# Fitting a nanobody to a phage DnaA-like protein

The starting design is a 124-residue nanobody that the prediction cannot place on its target with any confidence. That target is a Caudoviricetes protein annotated as containing the C-terminal domain of the chromosomal replication initiator DnaA.

Target: MNCQKLKNDFINMKDKTLKEVCDILRKYDMNWEISLSYFVAGLFGVDRADMLSKDRSKDIVYARWFYWYVLREVCKKDYETIAQEVSIDDAIFVTSSIYQGISNMQELISSNSFYRDKWMIVKSMVSLKKPA

Starting nanobody: QVQLVESGGGSVQAGGSLRLSCAASGSNTNFLLAAWFRQAPGKGREGVAVIGVPPMYTDAVKGRFTISQDNAKNTLYLQMNSLKPEDTAMYYCAAEGDGTTTSGNGEFSFFDYWGQGTQVTVSS

Every structure and binding outcome here is computed, not measured. Numbering is sequential along each chain, with no antibody scheme. Swaps are always in the nanobody, and each design is compared with the template, the best design so far.

## 1. What does E107P do in CDR3?

With no reliable pose, E107 has no known partners. The swap comes out ahead in the prediction and becomes the template. P107 rests against the target's C75 and K76. Proline removes a charge and restricts the backbone, which may help the loop settle.

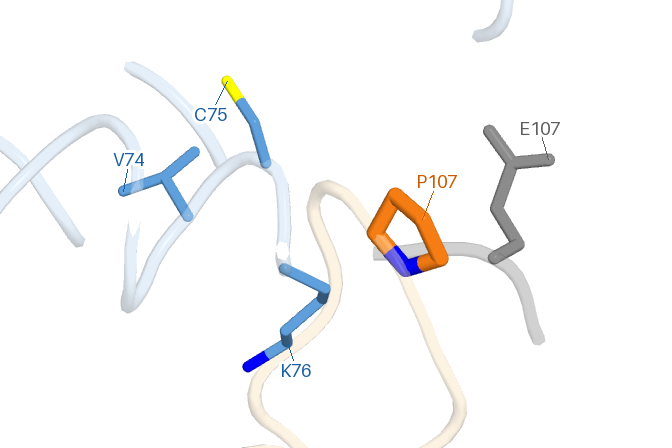
E107P near target V74, C75 and K76, with the old binder laid onto the new pose (old side chain gray, new orange, target blue). Dashes in these pictures mark polar contacts in a single prediction; the discussion ignores those that don't recur across predictions.

## 2. How about F110Y?

F110, in CDR3, lies against target V74, W119, K123 and V126. This design comes out far behind in the prediction and has no dependable pose. With the loop in this arrangement, an added hydroxyl may sit poorly among largely nonpolar neighbors.

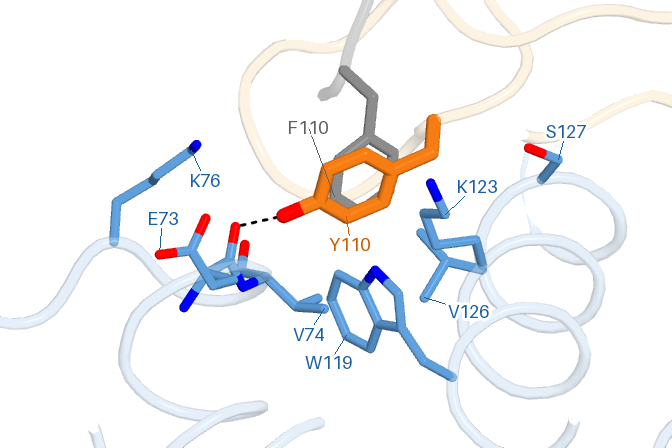
F110Y with target V74, W119, K123 and V126.

## 3. What happens with L32F?

CDR1's L32 only grazes target M120 and K123. The prediction puts the swap behind, and the placement becomes uncertain. A rigid ring may be too bulky here, though such light contacts offer little evidence.

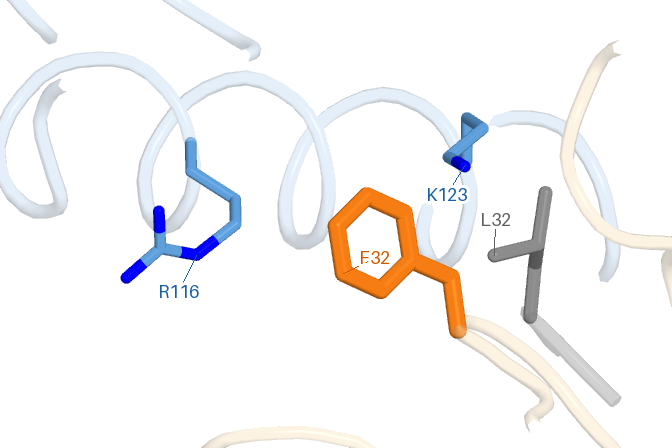
L32F beside target R116 and K123.

## 4. And T102S+S103T+F108Y?

In CDR3, T102 and S103 have no lasting partners. F108 nestles against target W32, V74, C75 and V126, and its backbone hydrogen-bonds to that of V74. The design comes out level in the prediction, so the template stays. Y108 keeps the same contacts, suggesting room for a hydroxyl, while S102 and T103 remain unengaged.

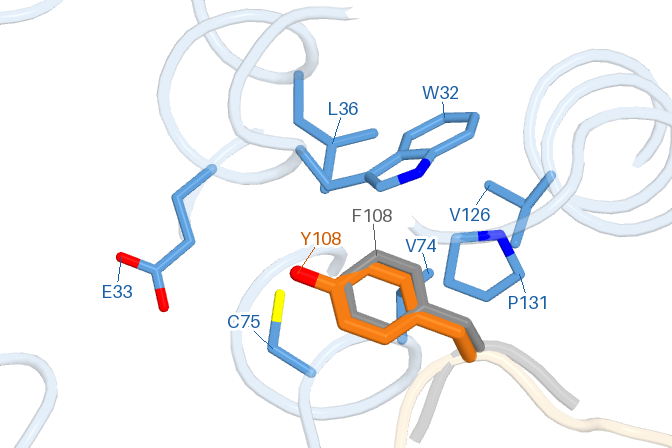
F108Y among target W32, V74, C75 and V126.

## 5. Where does L32N+N105D+F111Y land?

L32 brushes target M120 and K123. In CDR3, N105 has no regular partner and F111 leans on target S127. Together the swaps come out ahead in the prediction, and all carry forward.

Y111 adds a hydrogen bond to S127, N32 skims M120, and D105 skims V74 and K76. The nanobody's P54 now meets target L18, P107 trades C75 for S127, and F108 lets go of W32 and V74. The hydrogen bond is a plausible contributor, but no swap can be credited alone.

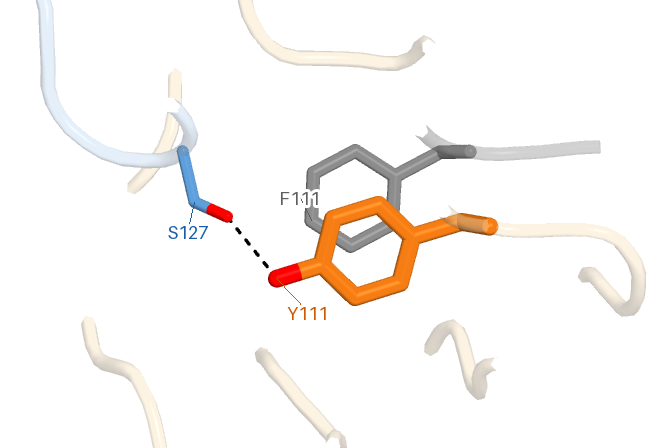
F111Y next to target S127.

## 6. What does Y111K change?

Y111 both presses against target S127 and hydrogen-bonds to it. Lysine comes out far behind in the prediction, with no clear pose. It can donate hydrogen bonds too, but a flexible, charged chain probably cannot replace the ring's broad surface.

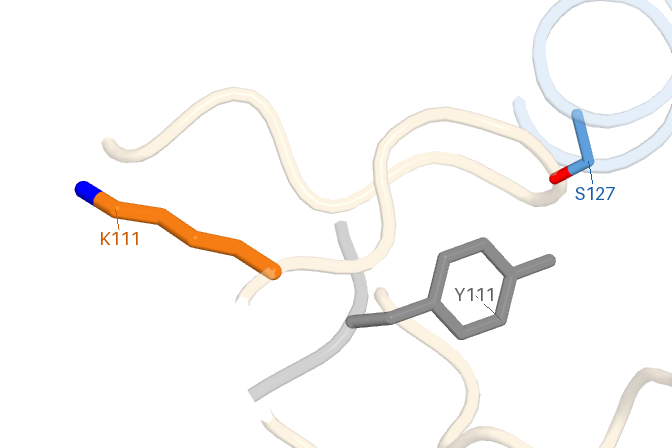
Y111K near target S127, laid onto the template's pose.

## 7. How does Y57L+D59E+Y111S fare?

In CDR2, Y57 grazes target L128 and D59 grazes R26, while Y111 holds S127. The prediction leaves this design far behind and cannot place it reliably. Serine keeps a hydroxyl but lacks tyrosine's reach and ring, a likely cost, although the other swaps may contribute.

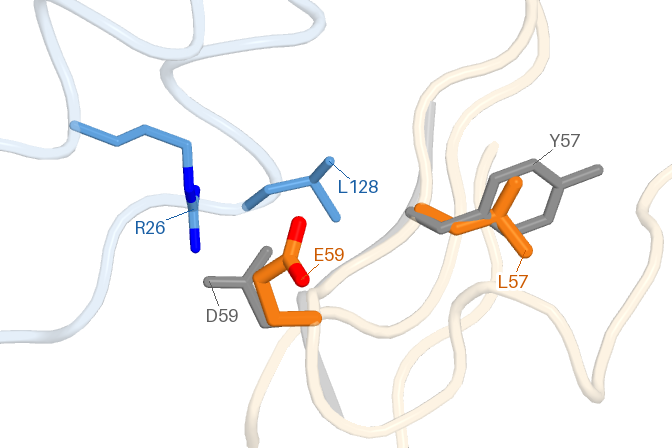
D59E and Y57L with target R26 and L128, laid onto the template's pose.

## 8. What about V50Q+D59Q+E96D+F110Y?

CDR2's V50 sits against target S124 and L128, and D59 brushes R26. CDR3's E96 forms a salt bridge with K123, and F110 contacts W119, K123 and V126. The combination comes out far behind in the prediction, without a settled pose. Glutamine may be too polar beside L128, and aspartate too short for the bridge. F110Y has also fallen behind by itself, so the cause is unresolved.

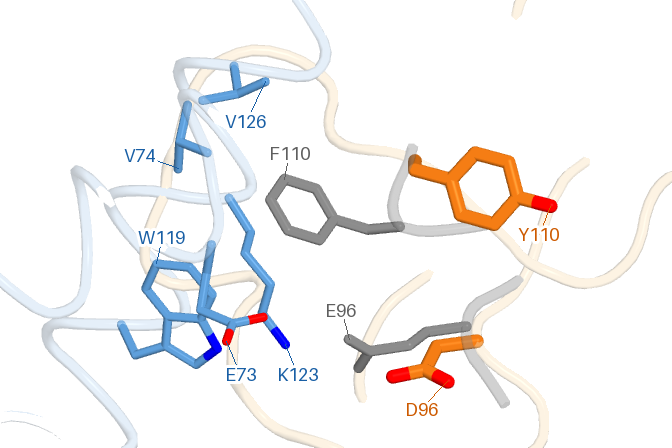
F110Y and E96D near target W119, K123 and V126, laid onto the template's pose.

## 9. What comes of T58V+E96R+T101I+Y111F?

CDR2's T58 rests on target L128, E96 pairs with K123, T101 has no steady partner, and Y111 bonds to S127. In the prediction this design falls far behind, its position uncertain. Arginine would put a positive charge near K123, and phenylalanine lacks the hydrogen-bonding hydroxyl. Either could matter.

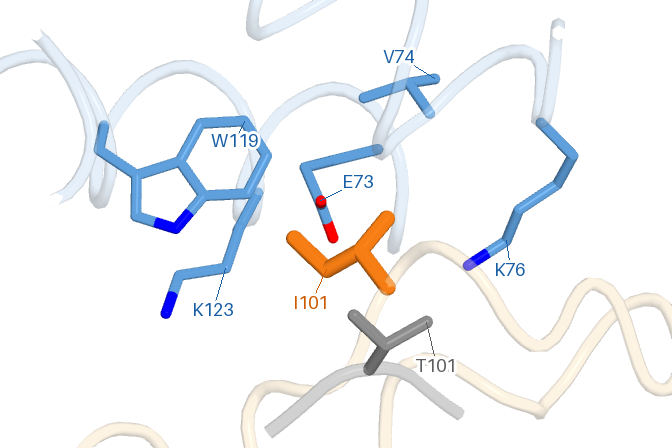
T101I near target V74, K76 and W119, laid onto the template's pose.

## 10. And T102A+D105S+Y111E?

T102 just reaches target K76, D105 skims V74 and K76, and Y111 grips S127. These swaps come out far behind in the prediction, and no trustworthy pose emerges. Losing the ring at 111 is the likeliest cause, since the other contacts are faint.

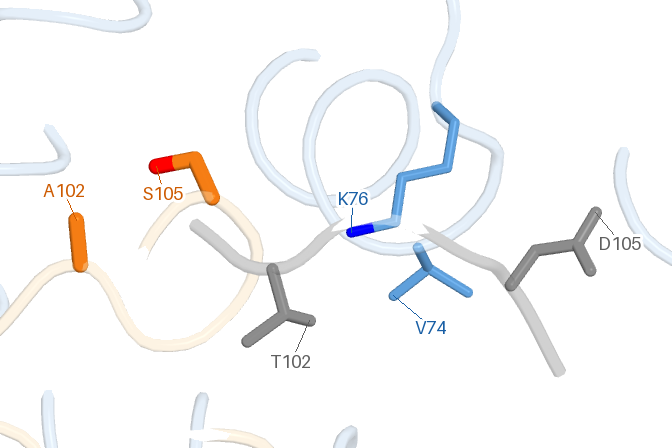
D105S and T102A by target V74 and K76, laid onto the template's pose.

## 11. What does P54M+D59Q+P107Y do?

CDR2's P54 lies on target L18, D59 grazes R26, and P107 lies on S127. The prediction shows about a tie, and the template stays. M54 keeps L18 and Q59 still grazes R26, but Y107 only brushes V126 and S127. The nanobody's V53 gains target D117 and M120 while its M56 loses S124, so gains and losses may cancel.

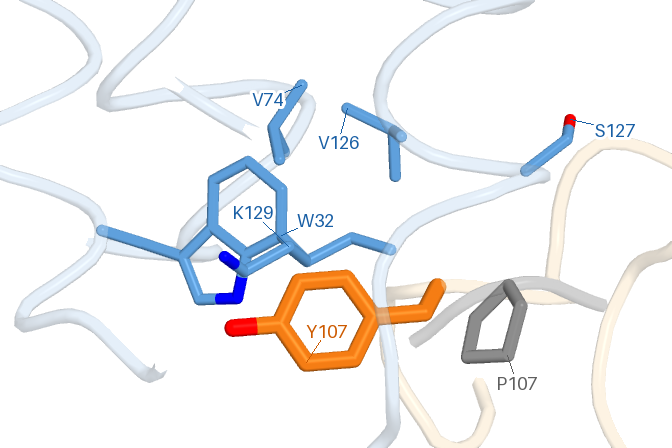
P107Y near target V126 and S127.

## 12. How about D105E+F110S+Y111W?

D105 lightly touches target V74 and K76, F110 covers W119, K123 and V126, and Y111 bonds to S127. This design comes out far behind in the prediction and lacks a firm placement. Serine probably leaves a gap at 110, and tryptophan may not reproduce tyrosine's bonding geometry.

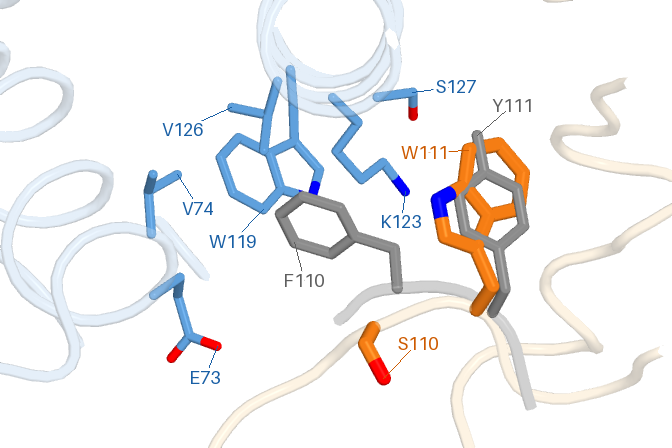
F110S and Y111W with target W119, K123, V126 and S127, laid onto the template's pose.

## 13. Where does P54I+T58A+S103T+F110Y land?

P54 contacts target L18, T58 contacts L128, S103 has no regular partner, and F110 sits on W119, K123 and V126. The set comes out ahead in the prediction and becomes the template.

I54 spans L18, K19 and C22, and neighboring V53 gains target D117, M120 and I121. A58 only skims L128, T103 stays unengaged, and Y110 keeps K123 and V126 but leaves W119. Broader CDR2 packing may explain the gain. F110Y fell far behind alone on an earlier template, so its effect apparently depends on its surroundings.

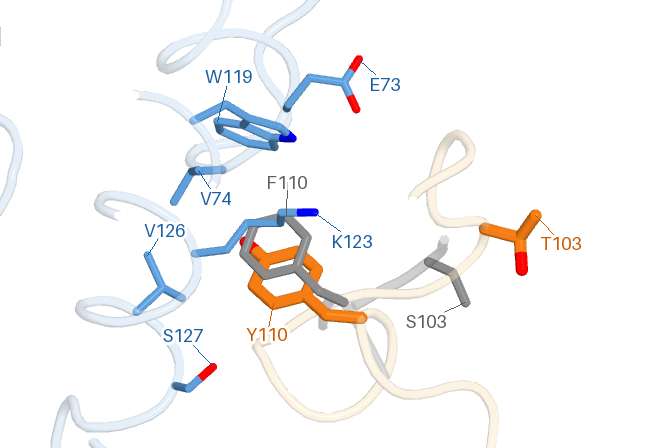
F110Y and S103T, with target W119, K123 and V126.

## 14. What happens with G104D+D105I+P107I+Y111F?

G104's backbone hydrogen-bonds to target K76, which D105 brushes. P107 lies against V126 and S127, and Y111 bonds to S127. The prediction puts the design far behind, though it keeps a pose. D104 and I105 merely graze K76, while I107 and F111 touch only S127. The lost hydrogen bonds and V126 packing probably all play a part.

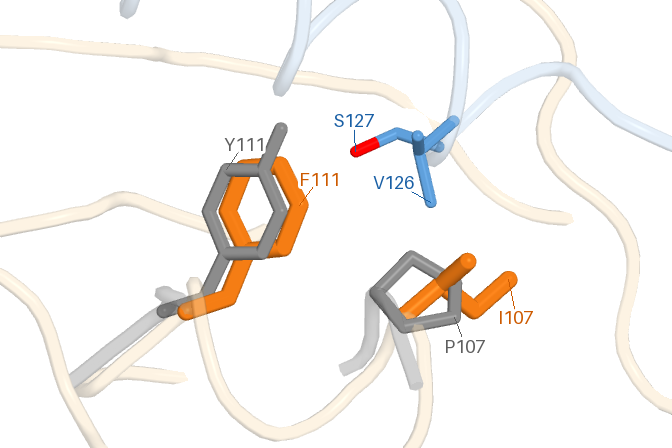
P107I and Y111F beside target V126 and S127.

## 15. What does Y57M change?

Y57 makes glancing contact with target L128. Methionine comes out about even in the prediction, so the template stands. M57 touches L128 just as lightly, suggesting the ring adds little. The bond from G104's backbone to target K76 disappears without an evident cost.

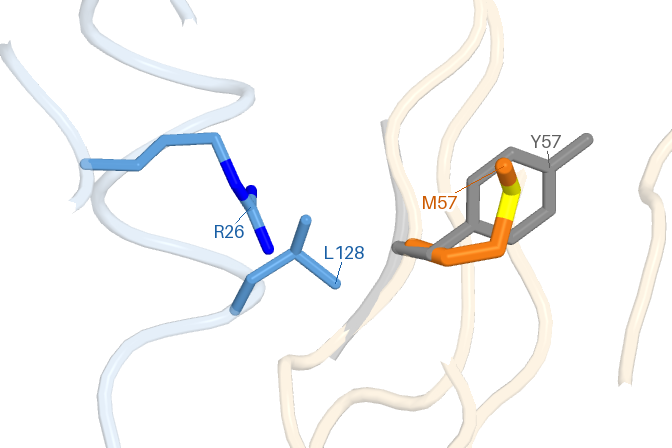
Y57M with target R26 and L128.

## What this target wants

The best overall is design 13, which carries L32N+P54I+T58A+S103T+N105D+E107P+F110Y+F111Y. It comes out far ahead of the start in the prediction, with a moderately confident interface.

Final nanobody: QVQLVESGGGSVQAGGSLRLSCAASGSNTNFNLAAWFRQAPGKGREGVAVIGVIPMYADAVKGRFTISQDNAKNTLYLQMNSLKPEDTAMYYCAAEGDGTTTTGDGPFSYYDYWGQGTQVTVSS

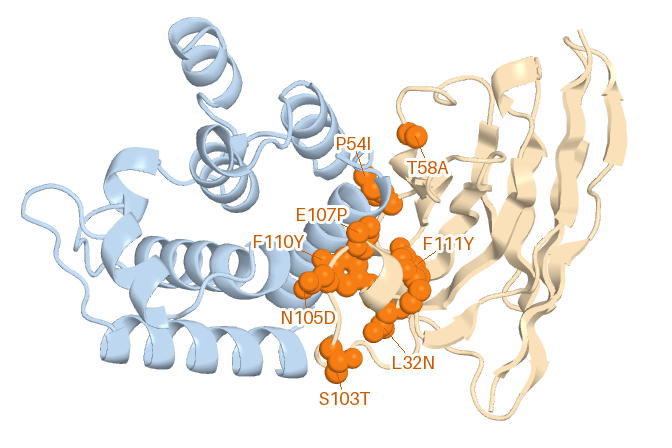
The final complex, target pale blue and nanobody pale orange, with side chains changed from the start as orange spheres.

The predictions favor nonpolar side chains against the target's helices. The nanobody's I54 covers L18, K19 and C22, V53 covers D117, M120 and I121, and V50 and M56 flank S124. In CDR1, L33 and the small, polar N32 meet target M120.

In CDR3, they favor an acid at 96 to pair with target K123, proline at 107 against V126 and S127, and an aromatic ring at 110 over K123 and V126. Tyrosine suits 111, where it both packs and hydrogen-bonds to S127. Every design replacing it comes out far behind, though only lysine is tested alone. Position 57 appears more forgiving.

The predictions argue against phenylalanine at 32 and, less directly, a small residue at 110 or a positive charge at 96. Framework K62 still lies near target R26, a pairing of like charges that no design tests.